Engineer: The target is NAD(P)H-dependent oxidoreductase subunit E from Pseudomonadota.

Target sequence: MQTDQTPVAAPAVRPFDADAVRTRAEALKHLDGALMPILHDLQETYGYIDEAALPIIADVLNLTRAEVHGVVSFYHDFRRMPGGR

Starting minibinder: QDLADILKEVFRDSPRERRAFMKLLFENLQKGTLKKAVEKAAKELGSEKAKEFLRRFREWFANN

Computed backbone of the complex, before any changes:
């Protein structure tokens, strides 16, 4: 009798949760420049920023999706820099 | 074409200058809009590449 062995997997990505993202964005939307705190929160919580989050953030902050996408693209480059958060 | 692509193209030969610009950009993003942050970062860096990025950003912004 052979036990089926699952290979050791790479660390799993935390699943995307649209309702949680919206709730978190709503909690932070009062801040000046709120997009940055929201992105930091998602990165700390999920370890990544899911593309599905961007339209939610745009809706909550009343920004265009293009503006949110633009900042997110810069955000990824920024995190690779010394002192980036 | 998105903004990260424009940034890489403008600063292709100057990765240190790109990092300096990005640091200024992020500092200003915490205080205002993307447009204001780009304008301030470009003014603070003051280089020819920063001016070129600002020109291309304004074109991008007008089309989006």
């Amino acid at each position: 009798m052979q036990t089926d062995q699952t290979p050791v997997a790479a660390p799993a990505v935390r699943p995307f949760d649209a309702d949680a993202v919206r709730t978190r964005a709503e909690a932070l939307k009062h801040l000046d420049g709120a997009l940055m705190p929201i992105l930091h929160d998602l990165q700390e919580t999920y370890g990544y920023i899911d593309e599905a989050a961007l339209p939610i953030i745009a809706d909550v902050l009343n920004l265009t999706r293009a503006e949110v996408h633009g900042v997110v693209s810069f955000y990824h480059d920024f995190r690779r820099m010394p002192g980036g958060r | 074409q998105d903004l990260a692509d424009i940034l890489k193209e403008v600063f292709r030969d100057s990765p240190r200058e790109r990092r300096a610009f990005m640091k200024l950009l992020f500092e200003n993003l915490q205080k205002g809009t993307l447009k204001k942050a780009v304008e301030k970062a470009a003014k603070e860096l003051g280089s020819e590449k920063a001016k070129e990025f600002l020109r291309r950003f304004r074109e991008w912004f007008a089309n989006n």

All structures and binding outcomes here are computed predictions, not measurements.

The first mutant is Leu25Tyr/Gly32Gln. How does it compare with the starting design, our reference?

Analyst: Binder Leu25 rests against target Phe74, and binder Gly32, in a loop, grazes target Gly33. The pair is expected to hurt badly. No reliable binding position emerges, so I can only infer that one or both larger side chains lack room.

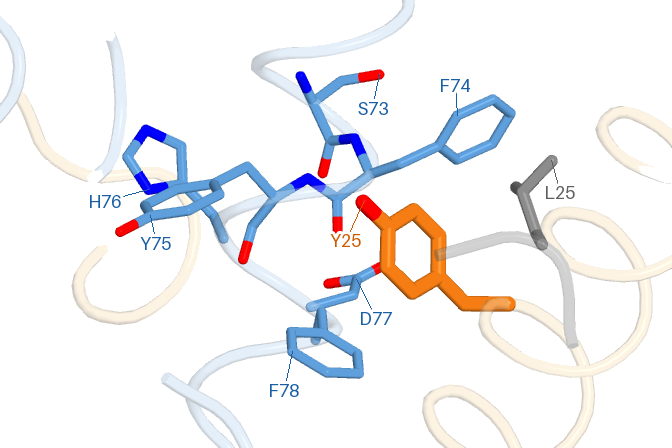
Leu25Tyr laid onto the earlier design's pose, with the old side chain gray, the new one orange and target residues Ser73 to Phe78 blue. Each close-up shows one of several predicted models, with close polar atoms joined by dashes; a bond that most other predictions lack is treated as absent in the text.

Engineer: What about Leu3Val/Lys8Arg, in the binder's first helix?

Analyst: Leu3 lies against target Phe74, while Lys8 hardly reaches target Asp77. This mutant is expected to help greatly and becomes the reference. Val3 meets target Gly70 and Phe74, and Arg8 forms a salt bridge with target Asp77. Binder Asp2 and Asn64 gain hydrogen bonds to target Ser73 and Thr64, and binder Ala4 reaches target Phe74. The smaller valine may let the helix settle while arginine's broad charged tip engages the acid, but their contributions can't be separated.

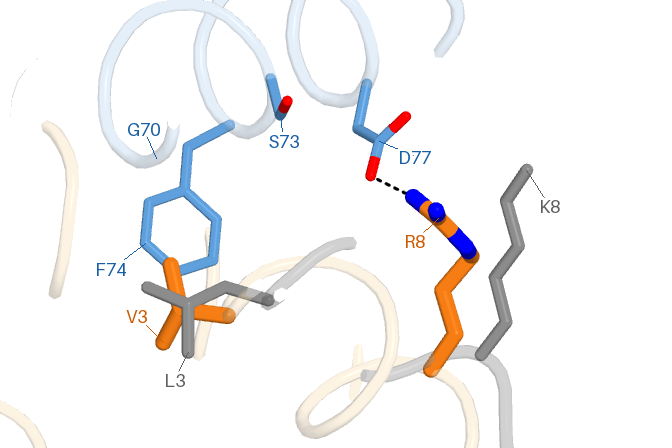
Leu3Val/Lys8Arg with target Gly70, Ser73, Phe74 and Asp77.

Engineer: With those carried forward, what does Asp2Gln/Arg18Glu do?

Analyst: Asp2 hydrogen-bonds to target Ser73, and Arg18, in the second helix, pairs with target Asp77. Replacing them is expected to hurt considerably. Gln2 only skims target His69 and Ser73, Glu18 has no lasting contact, and binder Phe26 leaves target Phe74 and Tyr75. The lost hydrogen bond and repulsion between two acids could both contribute.

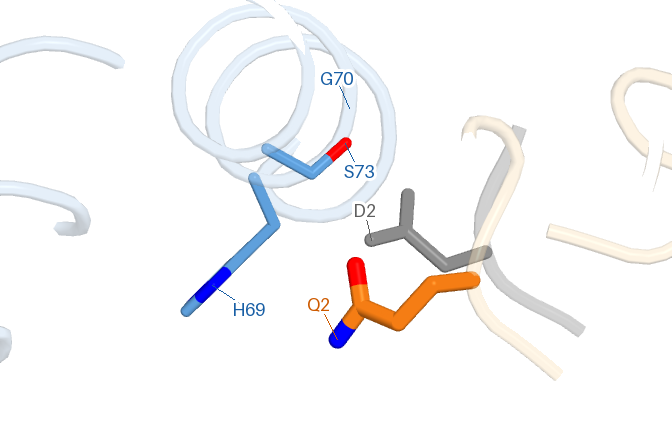
Asp2Gln with target His69, Gly70 and Ser73.

Engineer: And Val3Lys/Met22Ile?

Analyst: Val3 sits on target Gly70 and Phe74, while Met22, in the second helix, spans target Phe74, Asp77, Phe78 and Met81. These changes are expected to hurt severely, and the binder can't be placed with confidence. Burying lysine's charge is probably costly, and branched isoleucine may fit poorly where flexible methionine lay.

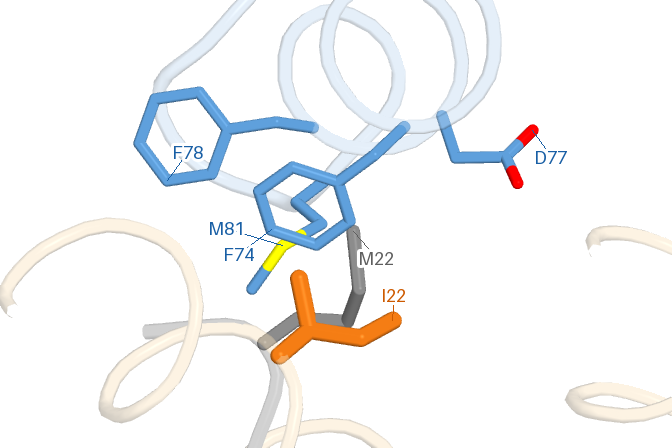
Met22Ile with target Phe74, Asp77, Phe78 and Met81.

Engineer: What if the pairing is Met22Ile/Asn64Gln?

Analyst: Met22 has that same broad reach, and Asn64, at the binder's end, touches target Ala66 and makes a backbone hydrogen bond to target Thr64. This too is expected to hurt a great deal. Ile22 keeps only target Phe78, and Gln64 only target Ala66. Methionine's length seems useful for covering this patch, though neither mutant isolates it.

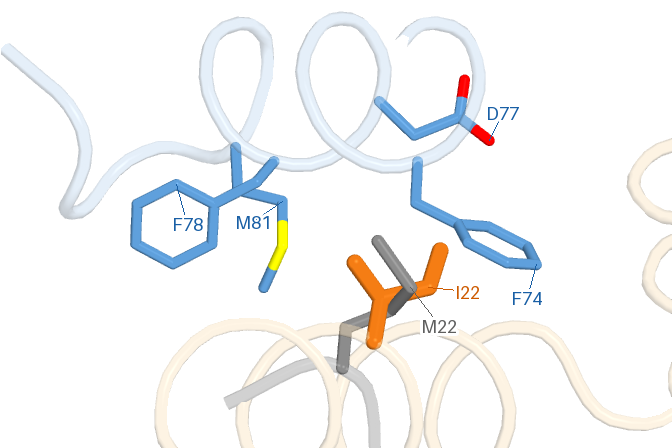
Met22Ile beside target Phe74, Asp77, Phe78 and Met81.

Engineer: How does Arg8Ile/Phe53Met fare?

Analyst: Arg8 bridges to target Asp77, and Phe53, in the fourth helix, brushes target Phe74. The mutant is expected to hurt substantially. Neither new residue holds a target contact, and binder Arg18 loses its salt bridge too. Depriving target Asp77 of both positive partners is a plausible cause.

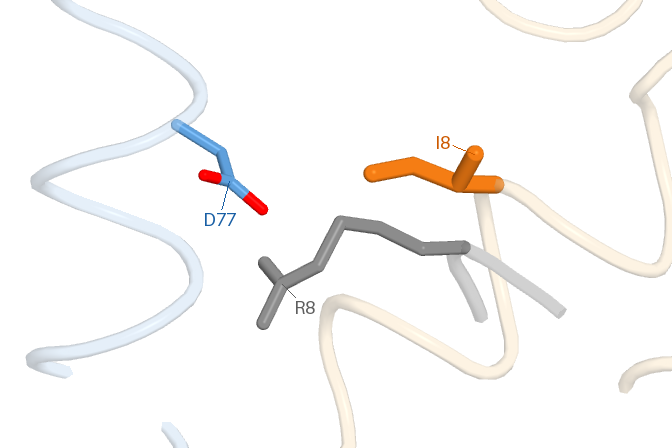
Arg8Ile with target Asp77.

Engineer: What happens with Phe26Leu/Trp60Met?

Analyst: Phe26, in the second helix, nestles among target Met36, Phe74, Tyr75 and Phe78, while Trp60, in the fourth, covers target Ala66. Removing both aromatics is expected to hurt sharply. Leu26 loses target Tyr75, Met60 makes no stable contact, and binder Val3 and Ala4 come off target Phe74. The smaller side chains probably fill these surfaces less well.

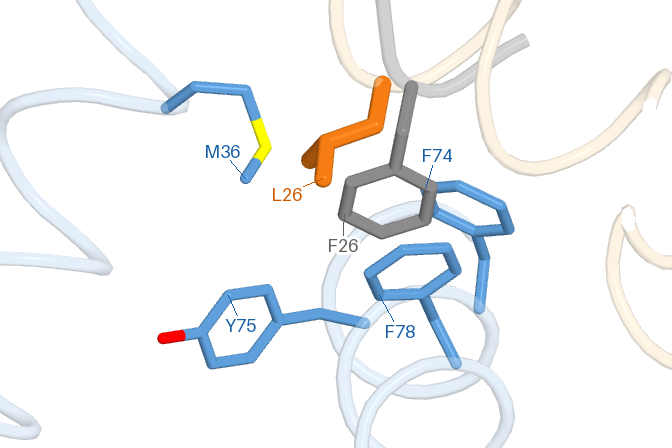
Phe26Leu with target Met36, Phe74, Tyr75 and Phe78.

Engineer: And Val3Ala/Leu29Glu?

Analyst: Val3 contacts target Gly70 and Phe74, and Leu29, in the second helix, lies on target Met36 and Val71. Together the changes are expected to hurt heavily, leaving no dependable bound arrangement. Glutamate would bring a charge to a greasy patch, and alanine may leave a gap.

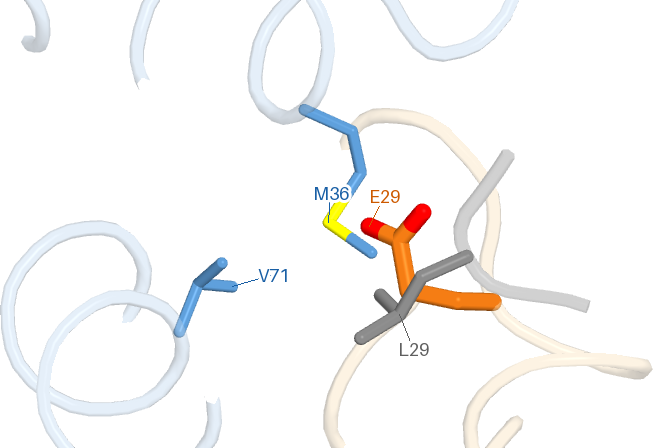
Leu29Glu with target Met36 and Val71.

Engineer: What about Asp2Ser/Val3Leu?

Analyst: Asp2 bonds to target Ser73, next to Val3 on target Gly70 and Phe74. The combination is expected to hurt markedly. Ser2 loses the bond, and although Leu3 keeps valine's partners, binder Ala4 parts from target Phe74. Serine may be too short, and leucine may prop the helix away.

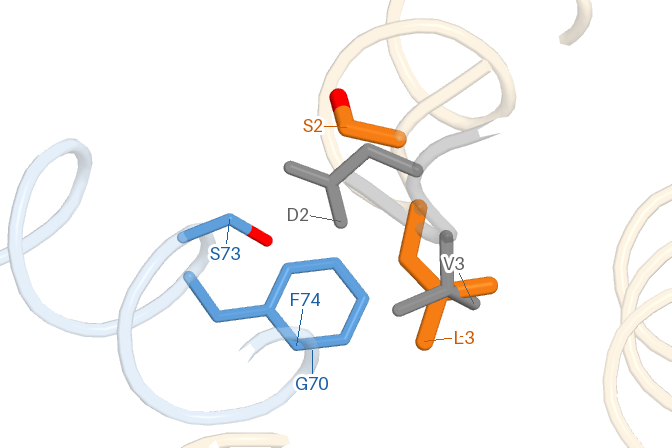
Asp2Ser/Val3Leu with target Gly70, Ser73 and Phe74.

Engineer: How does Met22Trp/Phe61Arg compare?

Analyst: Met22 stretches across target Phe74, Asp77, Phe78 and Met81, whereas Phe61, in the fourth helix, just grazes target Glu67. This pair is expected to hurt badly. With no trustworthy placement, there are no contacts to explain it, though a bulky, rigid tryptophan could crowd methionine's site.

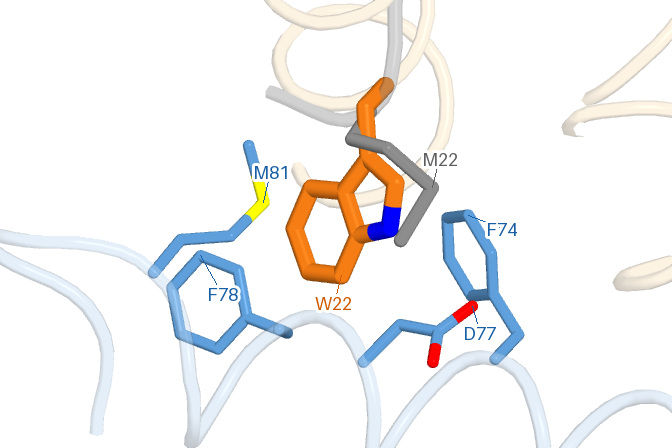
Met22Trp with target Phe74, Asp77, Phe78 and Met81.

Engineer: What does Ala4Asn/Phe26Tyr do?

Analyst: Ala4, in the first helix, touches target Ser73 and Phe74, and Phe26 touches target Met36, Phe74, Tyr75 and Phe78. The mutant is expected to help, and it becomes the reference. Asn4 keeps alanine's contacts and adds hydrogen bonds to the target's Ser73 backbone and Asp77. Tyr26 retains only target Met36 and Phe78, but binder Leu25 and Leu29 now reach that Phe78 too. Some peripheral contacts disappear, including the bond to target Thor64. The new bonds and repacking may outweigh those losses, with neither change credited alone.

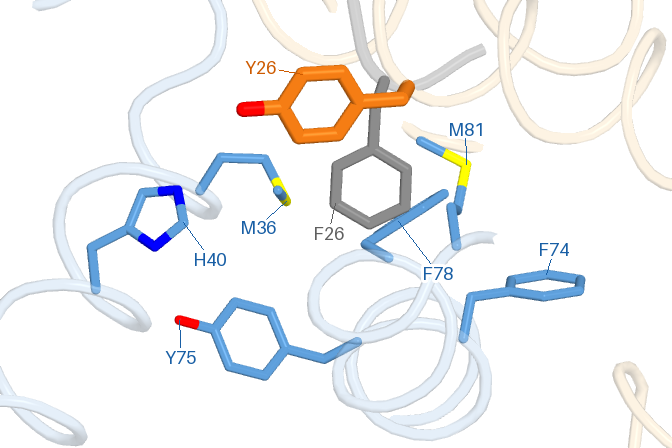
Phe26Tyr with target Met36, His40, Phe74, Tyr75, Phe78 and Met81.

Engineer: From that reference, what about Lys31Arg/Leu34Met?

Analyst: Lys31, in the second helix, skims target Asp32 and Gly33. Leu34, in the third, lies against target Glu67, Gly70, Val71 and Phe74, with a backbone hydrogen bond to that glutamate. Although conservative, the changes are expected to hurt greatly. Arg31 stays marginal, Met34 loses the bond and target Gly70, and binder Asn4 and Arg8 lose their bonds to target Asp77. Leucine's branched shape may help seat the whole binder.

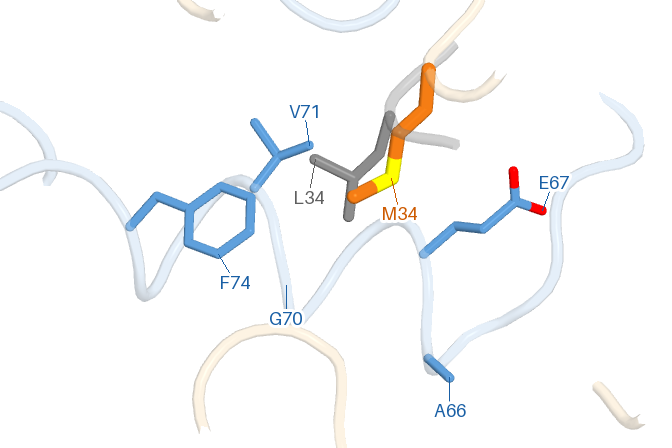
Leu34Met with target Ala66, Glu67, Gly70, Val71 and Phe74.

Engineer: And Val3Leu/Gln30Asn?

Analyst: Val3 rests on target Gly70 and Phe74, while Gln30, in the second helix, lightly meets target Asp32, Gly33 and Met36. This is expected to hurt considerably. Both new residues keep the same partners, so local contacts don't explain it. Farther away, binder Lys35 loses a backbone hydrogen bond to target Glu67, and binder Phe61 leaves target Ala66.

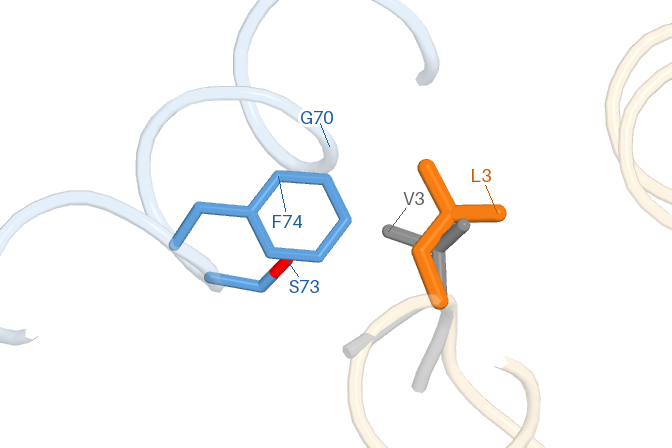
Val3Leu with target Gly70, Ser73 and Phe74.

Engineer: How does Asn4Ile/Gln30Glu fare?

Analyst: Asn4 hydrogen-bonds to target Ser73 and Asp77, and Gln30 has only those light contacts. The pair is expected to hurt. Ile4 lies against target Ser73, Phe74 and Asp77, but its side chain cannot hydrogen-bond. Glu30 settles on target Met36, while binder Leu34 and Lys35 lose their backbone bonds to target Glu67. Added packing apparently doesn't repay the lost polar links.

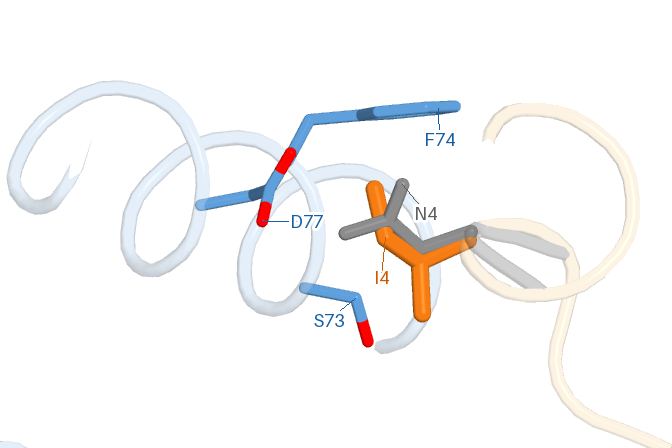
Asn4Ile with target Ser73, Phe74 and Asp77.

Engineer: What happens with Arg18Tyr/Phe61Leu?

Analyst: Arg18 pairs with target Asp77, and Phe61 now covers target Ala66 and Glu67. Swapping them out is expected to hurt severely. Neither replacement keeps a steady contact, and the binder shifts. Its Tyr26 gains a hydrogen bond to target His40, but its Asn4 and Arg8 lose their bonds to target Asp77. The old residues may anchor separate ends of the interface.

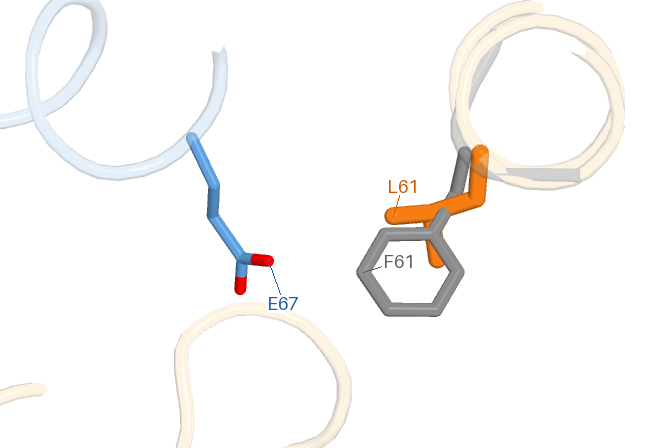
Phe61Leu with target Glu67, the old binder laid onto the new pose.

Engineer: And Leu29Glu/Gln30Arg?

Analyst: Leu29 sits against target Met36, Val71 and Phe78, and Gln30 brushes target Asp32, Gly33 and Met36. This mutant is expected to hurt a great deal, and no convincing complex emerges. Both mutants carrying Glu29 behave this way, suggesting that the hydrophobic patch tolerates an acid poorly, although each includes another change.

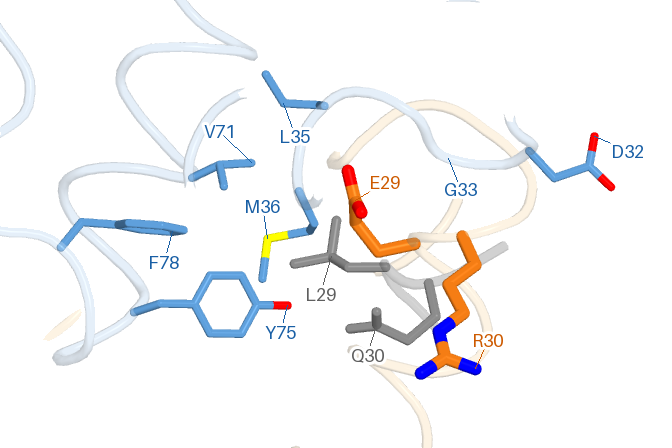
Leu29Glu/Gln30Arg with target Asp32, Gly33, Met36, Val71 and Phe78 among the residues drawn.

Engineer: Which design is best overall?

Analyst: The one carrying Leu3Val/Ala4Asn/Lys8Arg/Phe26Tyr. Together these changes are expected to help greatly over the start, and the interface is predicted with confidence.

Final sequence: QDVNDILREVFRDSPRERRAFMKLLYENLQKGTLKKAVEKAAKELGSEKAKEFLRRFREWFANN

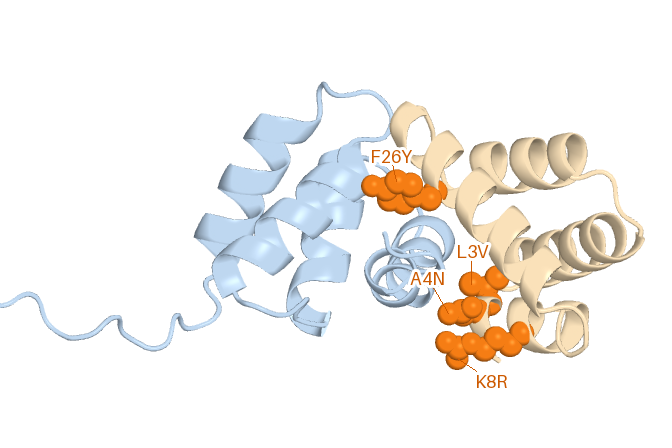
The final complex, with the target pale blue, the binder pale orange and side chains that differ from the start as orange spheres.

Engineer: What does this target want from a binder?

Analyst: Since the changes come in pairs, individual preferences are inferences. The predictions favor hydrophobic cover for target Phe74, Phe78, Met36 and Val71. On the binder, that means compact valine at 3, flexible methionine at 22, an aromatic at 26 and leucines at 7, 25, 29 and 34.

Beside that patch, they favor polar partners: binder Arg8 and Arg18 for target Asp77, binder Asp2 for target Ser73, and binder Asn4 bonding to both. At the other end, binder Trp60 and Phe61 cover target Ala66, while binder Leu34 and Lys35 make backbone hydrogen bonds to target Glu67.

The predictions disfavor charges at binder positions 3 and 29, branched or bulky replacements at 22, smaller substitutes for the contacting aromatics, and changes that strip target Asp77 of its partners.